The target is the biopolymer transporter ExbD from Zunongwangia, and the sequence shown may be one domain of it. ExbD proteins belong to the inner-membrane machinery that helps power uptake across the bacterial outer membrane.

Target sequence: MGINAQSSIENNNVFYLNVFINANKTIYVEEEKTSFQDVQNQVTKMLRKQPFKLDQQIIFRIFGDKDLDMGYIIDVNAEMRKAIQENIKTERYLLETKKLNIDGQNWFQKIDLKALKQ

The site combines three kinds of surface. A strand, Thr90 to Leu95, offers its backbone as well as its side chains. Beside it lies a helix with Met70, Gly71, Ile74 and Asp75, preceded by a loop running from Lys66 to Asp69. The third part is the C-terminal stretch around Asp112, Ala115 and Leu116.

The binder is a 91-residue helical minibinder with one short strand.

Starting binder sequence: SKEEEEKIVEEVYKEVLSSPAREEILKSGLNPGIRAIGFAKLVDLAEEVVAEKVKDLPEEKRKEAVKKLSNIVQNKVKKAIFKLLEELEKQ

Computed backbone of the complex, before any changes:
Amino acid sequence: MGINAQSSIENNNVFYLNVFINANKTIYVEEEKTSFQDVQNQVTKMLRKQPFKLDQQIIFRIFGDKDLDMGYIIDVNAEMRKAIQENIKTERYLLETKKLNIDGQNWFQKIDLKALKQ
Amino acid sequence: SKEEEEKIVEEVYKEVLSSPAREEILKSGLNPGIRAIGFAKLVDLAEEVVAEKVKDLPEEKRKEAVKKLSNIVQNKVKKAIFKLLEELEKQ
Repeated sequence: MGINAQSSIENNNVFYLNVFINANKTIYVEEEKTSFQDVQNQVTKMLRKQPFKLDQQIIFRIFGDKDLDMGYIIDVNAEMRKAIQENIKTERYLLETKKLNIDGQNWFQKIDLKALKQ
Repeated sequence: SKEEEEKIVEEVYKEVLSSPAREEILKSGLNPGIRAIGFAKLVDLAEEVVAEKVKDLPEEKRKEAVKKLSNIVQNKVKKAIFKLLEELEKQ
């Protein structure tokens, strides 16, 4: 992680790292289909691709199908947290992936992220 | 025992559904377009309440019980909340 911000305060310069899990337990770290065993490594890879920015906050978001066992979703989230030693804020959402016809790497095109605010 | 586990699950389920967190979850679940609900508070509250109910167990058994029982509670509450959201959308 980078050290201490200068004074480049762009109010909450936030990098979201998103994970999506469909009703068949298929995991996508961003757009990459990822096995459960690879979640930690894929999250690490995505974090390393980010340019270093002062004051940047990292927030994880996990989207799971509403019919998934909650323990599975929590276990995937635990794998994500292994990629970074800090306590990272995680936003957690359940949605009806089958009803919304969201099942793969283009999930972000079908989710209205603006509606998730507050 | 299995009977004790079922009793704890039922007690925690009722407690989670009566909490202010339920109201927050319901409000977020009315998101048009994706029917998403935030579940971080559900997870945290279920684990917290289960931990209190099993606090007298040996440490290693407590962690296992919290994980097992809170998962059962979370799945039950989730189903109840989504059924409520379905009813609200039919209005």

In the starting model, binder strand 1 lay along the target strand, helix 4 covered the Lys66–Gly71 region, and the loop before strand 1 reached the C-terminal stretch. All structures and all effects on binding described here were computed from models; none has been tested at the bench.

### I37V + K78E

The variant I37V + K78E was logged with a much worsened predicted affinity for the target, so the incumbent stayed as it was. Ile37, in strand 1, had paired backbone to backbone with target Leu94. Lys78, in helix 4, had hydrogen-bonded through its side chain to the backbone of target Lys66 and Leu68, and had packed against Lys66, Met70 and Leu94. The variant's model gave no dependable placement, so its new contacts cannot be read. One likely factor is charge: Glu78 replaces a positive side chain with a negative one.

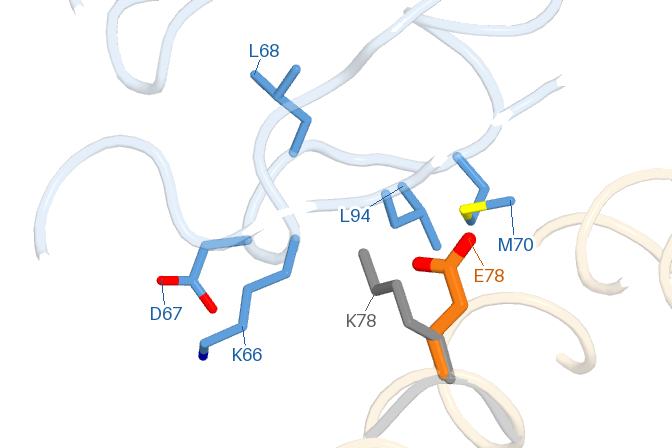
K78E laid onto the earlier design's pose, with the old side chain in gray, the new one in orange and target residues Lys66, Asp67, Leu68, Met70 and Leu94 in blue. Here and below, any dashes link polar atoms that lie close in one sampled model; the discussion ignores those that don't recur across predictions.

### I34V + A36R

Against the incumbent, I34V + A36R was predicted to leave a far poorer binder, and neither swap was kept. Ile34, in the loop before strand 1, had packed on target Ile111 and Leu116; Ala36, in the strand, had rested on target Tyr93. Again the modeled pose was too uncertain to show what replaced these contacts. Arg36 is much larger than alanine and charged, which may be hard to fit against Tyr93, whereas I34V is a mild change.

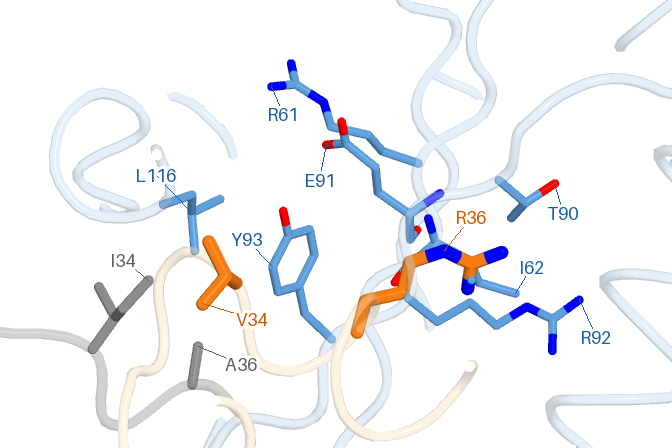
A36R and I34V laid onto the earlier design's pose, near target residues Arg61, Ile62, Thr90, Glu91, Arg92, Tyr93 and Leu116.

### N71L + Q74K

Against the target, N71L + Q74K made for a much worse binder by prediction, and the incumbent was unchanged. Both positions lie in helix 4. Asn71 had hydrogen-bonded to target Asp69 and to the backbone of Gly71, while Gln74 had packed on Met70. No trustworthy pose emerged for the variant. Leucine's side chain cannot hydrogen-bond, so losing Asn71's polar contacts probably contributed, though the share due to Q74K is unknown.

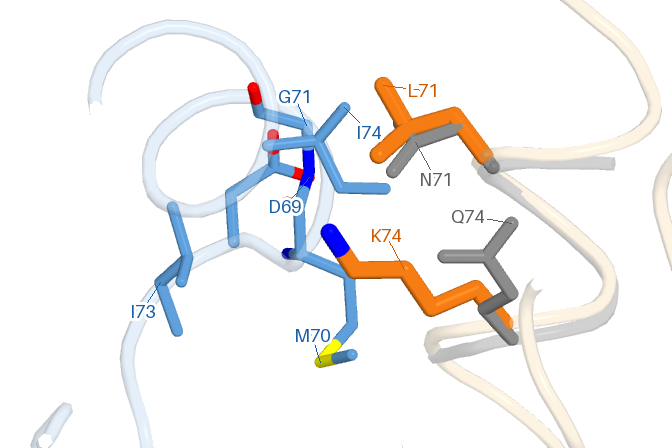
N71L and Q74K laid onto the earlier design's pose, beside target residues Asp69, Met70, Gly71, Ile73 and Ile74.

### F39I + A40N

The variant F39I + A40N was placed above the incumbent in predicted binding, and both swaps were carried forward. Residue 39 sits in the loop after strand 1. Ile39 kept the backbone pairing with target Arg92 and the packing on Met70, Arg92 and Leu94, but gave up contact with Ile73 and Tyr93. At the start of helix 3, Ala40 had hardly met Arg92; Asn40 hydrogen-bonded to Arg92 and to the backbone of Thr90 and Arg92. These new polar contacts plausibly helped, and they came despite the loss elsewhere of Asn71's hydrogen bond to Asp69.

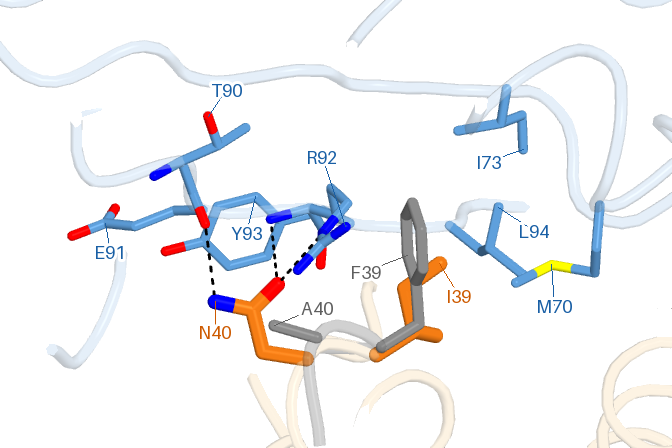
F39I and A40N at target residues Met70, Ile73, Thr90, Glu91, Arg92, Tyr93 and Leu94.

### L69R + N75D

The pair L69R + N75D, both in helix 4, was predicted to favor binding to the target, and it became part of the incumbent. Residue 69 had no steady target contact before or after. Asn75 had hydrogen-bonded to target Asp69; Asp75 instead placed a second negative charge near it, while keeping its hydrogen bond to the backbone of Met70 and its packing there. The contacts do not explain the gain, since the clearest local change looks unfavorable.

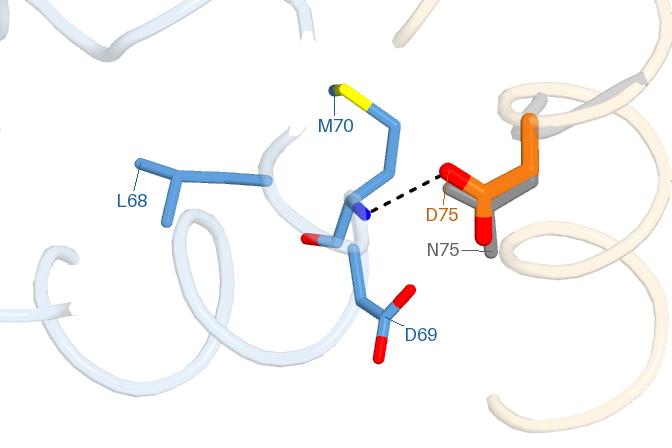
N75D beside target residues Leu68, Asp69 and Met70.

### K67N + Q74W

The variant K67N + Q74W was logged with a much worsened predicted affinity, and the incumbent held. Both swaps fall in helix 4. Lys67 had formed a salt bridge with target Asp75, and Asn67 made no steady contact. Trp74 kept the packing on Met70 and added Ile74. Asparagine carries no charge, so the lost salt bridge may have outweighed the extra surface covered by tryptophan.

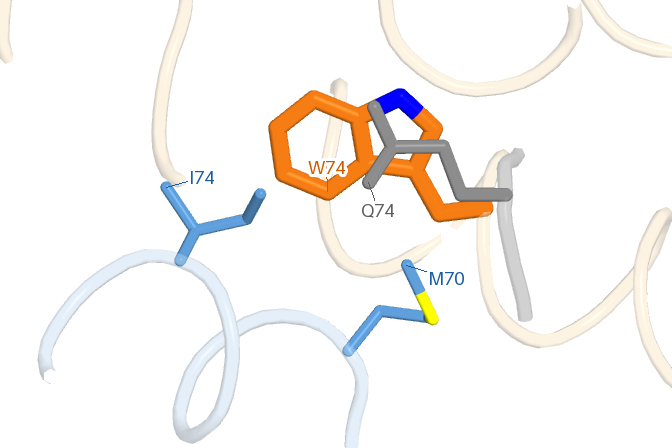
Q74W against target residues Met70 and Ile74.

### N40Y + K78Y

Against the incumbent, N40Y + K78Y was predicted to be a far poorer binder, and both swaps were dropped. Asn40 had been hydrogen-bonding to target Arg92 and to the backbone of Thr90 and Arg92, and Lys78 to the backbone of Lys66 and Leu68. The model did not fix a reliable position for either tyrosine. Tyrosine is much bulkier than asparagine and lacks lysine's charge, so neither is a close substitute.

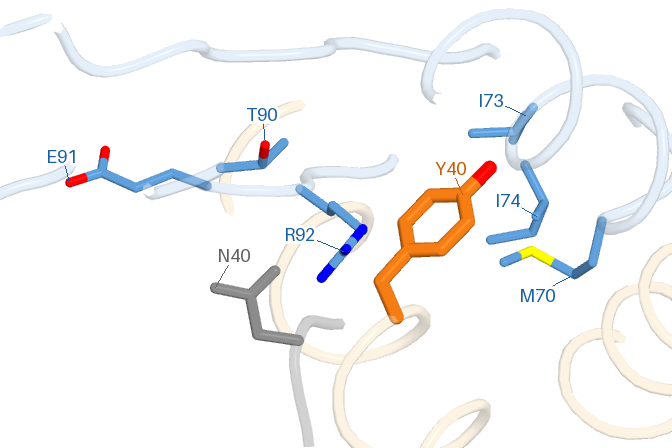
N40Y laid onto the earlier design's pose, near target residues Met70, Ile73, Ile74, Thr90, Glu91 and Arg92.

### I34T + G38S

Against the target, I34T + G38S made for a better binder in the computed ranking, and both swaps joined the incumbent. By this stage Ile34 was only grazing target Ala115; Thr34 packed on Asp112 and Leu116. In strand 1, Gly38 had made slight contact with Arg92 and Tyr93, and Ser38 packed on Tyr93. Lys27, in helix 2, also gained a hydrogen bond to the backbone of Gln118. Threonine has both a polar and a nonpolar part, which may suit a spot between an acidic and a greasy residue.

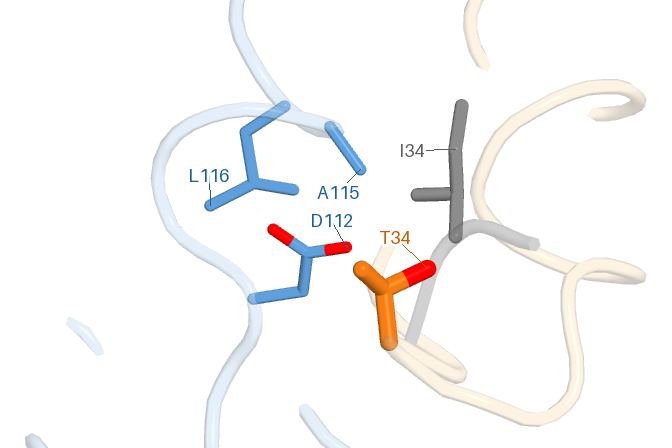
I34T at target residues Asp112, Ala115 and Leu116.

### A36E + I39F

The variant A36E + I39F was placed below the incumbent in predicted binding, so Ala36 and Ile39 remained. Ala36 had packed on target Leu95; Glu36 packed on Phe63, Tyr93 and Ile111 instead. Phe39, which restores the starting residue, kept the backbone pairing with Arg92 but packed only on Leu94, losing Met70, Arg92 and Tyr93. A charged glutamate among largely nonpolar neighbors is a plausible penalty, alongside the reduced packing at 39.

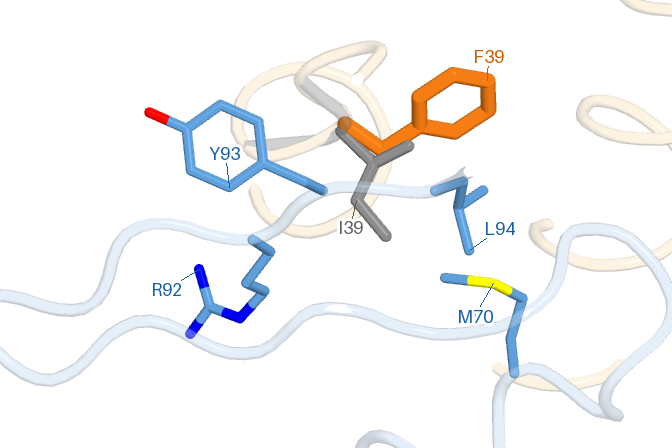
I39F beside target residues Met70, Arg92, Tyr93 and Leu94.

### S38N + K78N

The pair S38N + K78N was predicted to disfavor binding strongly, and it was not kept. Asn38, like Ser38, packed on target Tyr93. The larger change was in helix 4: Asn78 lost the hydrogen bonds to the backbone of Lys66 and Leu68 and the packing on Met70, keeping only Leu94. Asparagine is shorter than lysine and uncharged, which probably explains the lost reach.

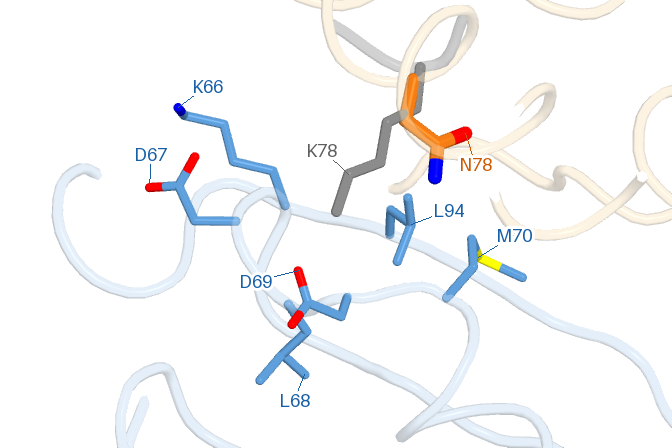
K78N near target residues Lys66, Asp67, Leu68, Asp69, Met70 and Leu94.

### N71L + F82N

The variant N71L + F82N was logged with a much worsened predicted affinity, leaving the incumbent in place. Leu71 actually gained packing, touching target Met70 and Ile74 as well as Gly71. Phe82, near the end of helix 4, had packed on Lys66, Leu94 and Glu96; Asn82 kept Lys66, adding a hydrogen bond to its backbone, but lost the other two. The small polar side chain probably covers the nonpolar Leu94 poorly.

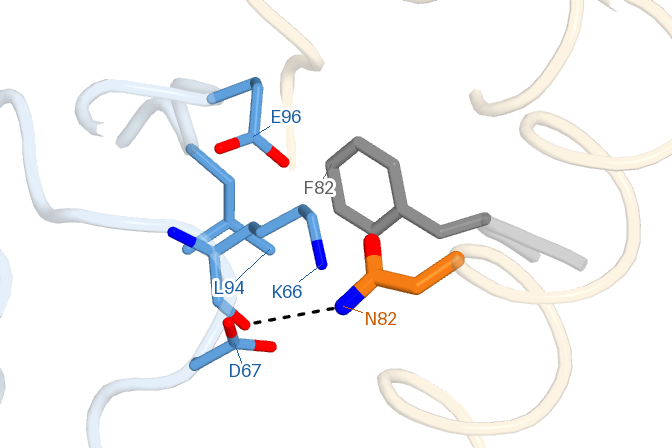
F82N at target residues Lys66, Asp67, Leu94 and Glu96.

### E24K + I39F

Against the incumbent, E24K + I39F was predicted to be a poorer binder, and neither swap was adopted. In helix 2, Glu24 had no steady contact, and Lys24 only brushed target Gln118. Phe39 again kept its backbone pairing with Arg92 but packed on Leu94 alone. Lys27 also lost its hydrogen bond to the backbone of Gln118. The thinner packing at 39 is a reasonable suspect, though E24K cannot be excluded.

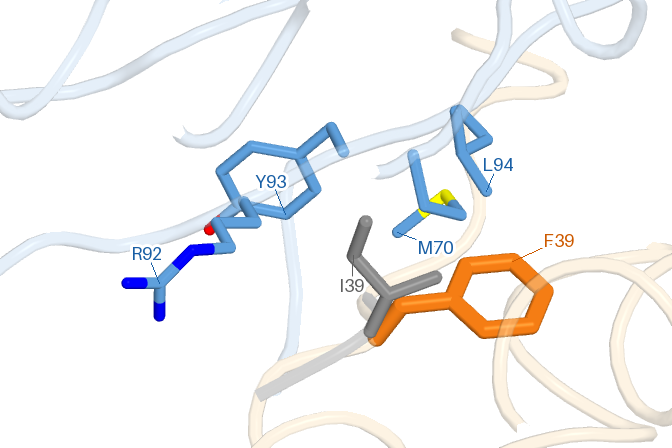
I39F, here paired with E24K, beside target residues Met70, Arg92, Tyr93 and Leu94.

### D75S + F82R

Against the target, D75S + F82R made for a much worse binder by prediction, and the incumbent was retained. Ser75 had only faint contact with target Asp69 and Met70, where Asp75 had hydrogen-bonded to the backbone of Met70 and packed on it. Arg82 formed a salt bridge with Asp67 but lay near the like-charged Lys66 and lost the packing on Leu94 and Glu96. One new salt bridge apparently did not make up for these losses.

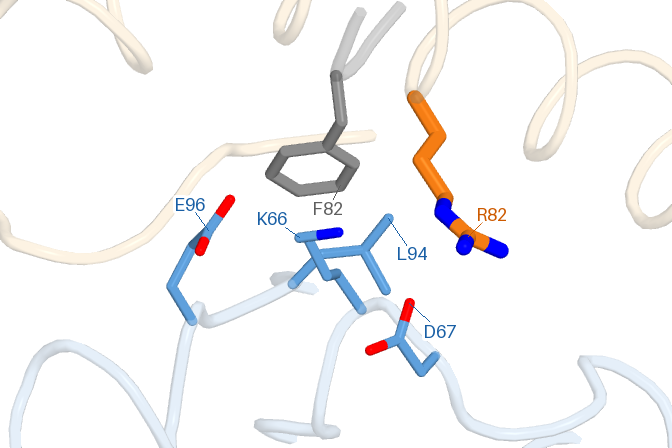
F82R among target residues Lys66, Asp67, Leu94 and Glu96.

### I39F + Q74V

The variant I39F + Q74V was placed far below the incumbent in predicted binding, and it was set aside. This time Phe39 packed on target Met70, Ile73, Arg92, Tyr93 and Leu94 and kept its backbone pairing. Val74 still touched Met70, as Gln74 had. Elsewhere, Lys78 lost its packing on Met70 and Asn71 its packing on Gly71. The contacts do not account for so large a drop.

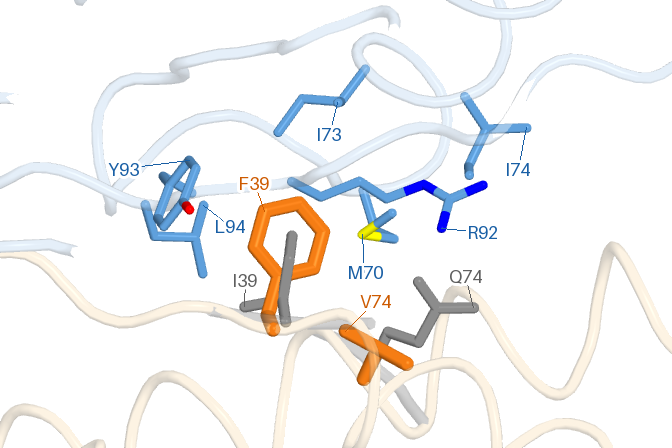
I39F and Q74V with target residues Met70, Ile73, Ile74, Arg92, Tyr93 and Leu94.

### K27E + N71F

The pair K27E + N71F was predicted to disfavor binding, and the incumbent kept Lys27 and Asn71. Lys27 had hydrogen-bonded to the backbone of target Gln118 and packed on that residue; Glu27 scarcely met it. Phe71 kept Gly71 and added Ile74. The lost polar contact at 27 may have cost more than the added aromatic surface returned.

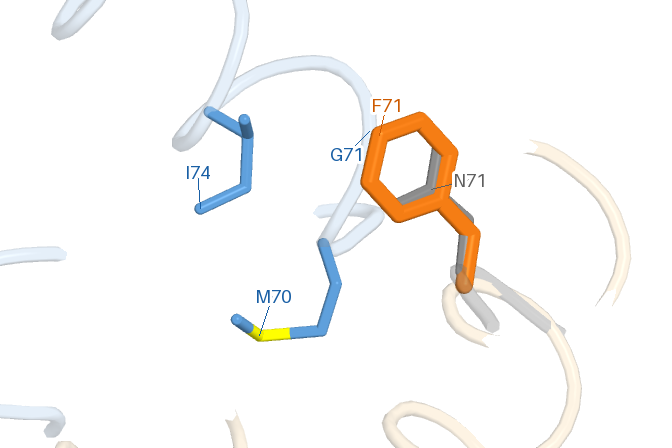
N71F against target residues Met70, Gly71 and Ile74.

### K78Y + F82Y

The variant K78Y + F82Y was logged with a much worsened predicted affinity, and neither swap was carried on. Lys78 had held the backbone of target Lys66 and Leu68, while Phe82 had packed on Lys66, Leu94 and Glu96. The modeled arrangement was too unsure to assign new contacts. Tyr82 stays aromatic and adds only a hydroxyl, so the loss of lysine's charge at 78 may be the greater disturbance.

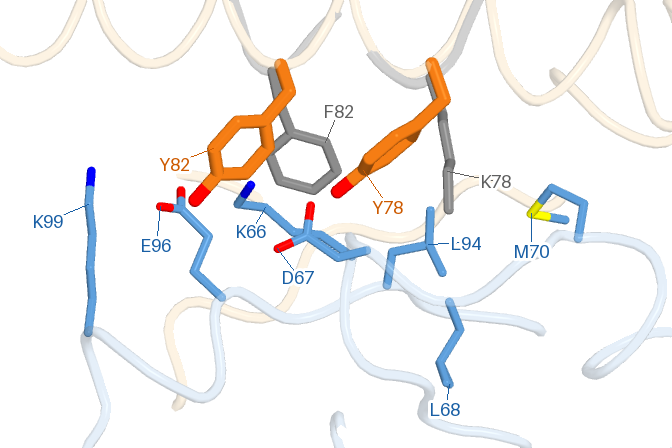
K78Y and F82Y laid onto the earlier design's pose, near target residues Lys66, Asp67, Leu68, Met70, Leu94, Glu96 and Lys99.

### N40K + F82E

Against the incumbent, N40K + F82E was predicted to be a far poorer binder, so both original residues stayed. Asn40 had hydrogen-bonded to target Arg92 and to the backbone of Thr90 and Arg92; Phe82 had packed on Lys66, Leu94 and Glu96. No firm pose was obtained. Like charges repel, so Lys40 near Arg92 and Glu82 near Glu96 are both plausible sources of trouble.

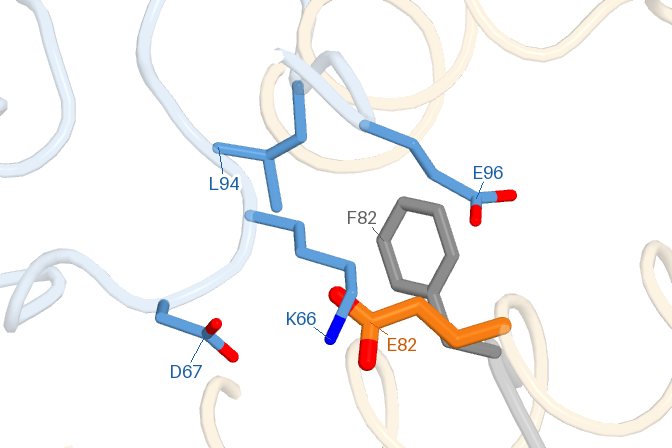
F82E laid onto the earlier design's pose, with target residues Lys66, Asp67, Leu94 and Glu96.

### T34Y + D75Y

Against the target, T34Y + D75Y made for a much worse binder by prediction, and the incumbent was again unchanged. Thr34 had packed on target Asp112 and Leu116, and Asp75 had hydrogen-bonded to the backbone of Met70. Neither tyrosine could be placed with any assurance. Both are far bulkier than the residues they replaced, which may be more than these positions can accommodate.

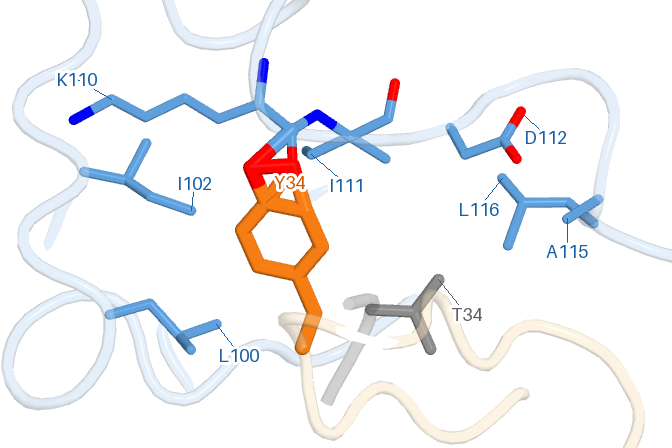
T34Y near target residues Leu100, Ile102, Lys110, Ile111, Asp112, Ala115 and Leu116.

### The final design

The best design was therefore the one reached with I34T + G38S, which also carried F39I, A40N, L69R and N75D. It was predicted to bind far better than the starting design.

Final binder sequence: SKEEEEKIVEEVYKEVLSSPAREEILKSGLNPGTRAISINKLVDLAEEVVAEKVKDLPEEKRKEAVKKRSNIVQDKVKKAIFKLLEELEKQ

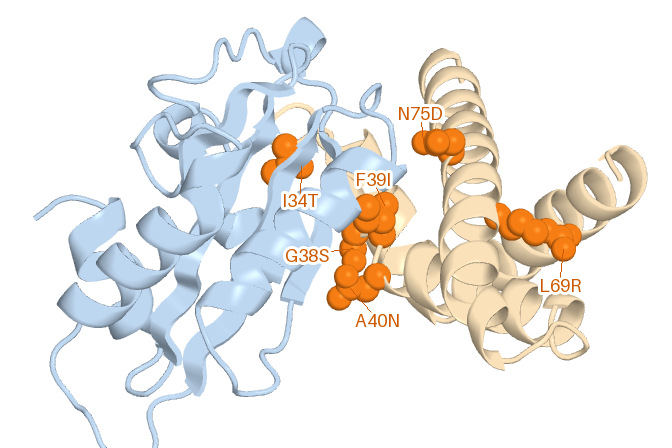
The whole final complex, with the target in pale blue, the binder in pale orange and the side chains that differ from the start as orange spheres.

### What this target wants from a binder

Every variant joined two swaps, so these lessons concern positions more securely than single substitutions. The predictions favor a lysine at binder position 78, reaching the backbone of target Lys66 and Leu68: glutamate, asparagine and tyrosine all appeared in much weaker variants. They favor phenylalanine at 82, over Lys66, Leu94 and Glu96, since polar, charged and even tyrosine replacements accompanied large losses.

Along the target strand, they favor a small, uncharged residue at 36, isoleucine at 39 and asparagine at 40. Phenylalanine at 39 was in a weaker variant each time it returned, even when its packing was full. Tyrosine or lysine at 40 fared badly. Serine at 38 came with a gain, and asparagine there with a loss shared with K78N.

On helix 4, the predictions favor keeping Asn71 and Gln74: greasier side chains often touched more of Met70 or Ile74, yet their variants still ranked lower. Aspartate at 75 did better than serine or tyrosine, for reasons the contacts leave unclear. Lys67, paired with target Asp75, also seems worth keeping.

Toward the C-terminal stretch, the predictions favor a compact threonine at 34 and a lysine at 27. Above all, they advise against trading a well-placed polar contact for bulk, or putting charge where the target offers a nonpolar surface.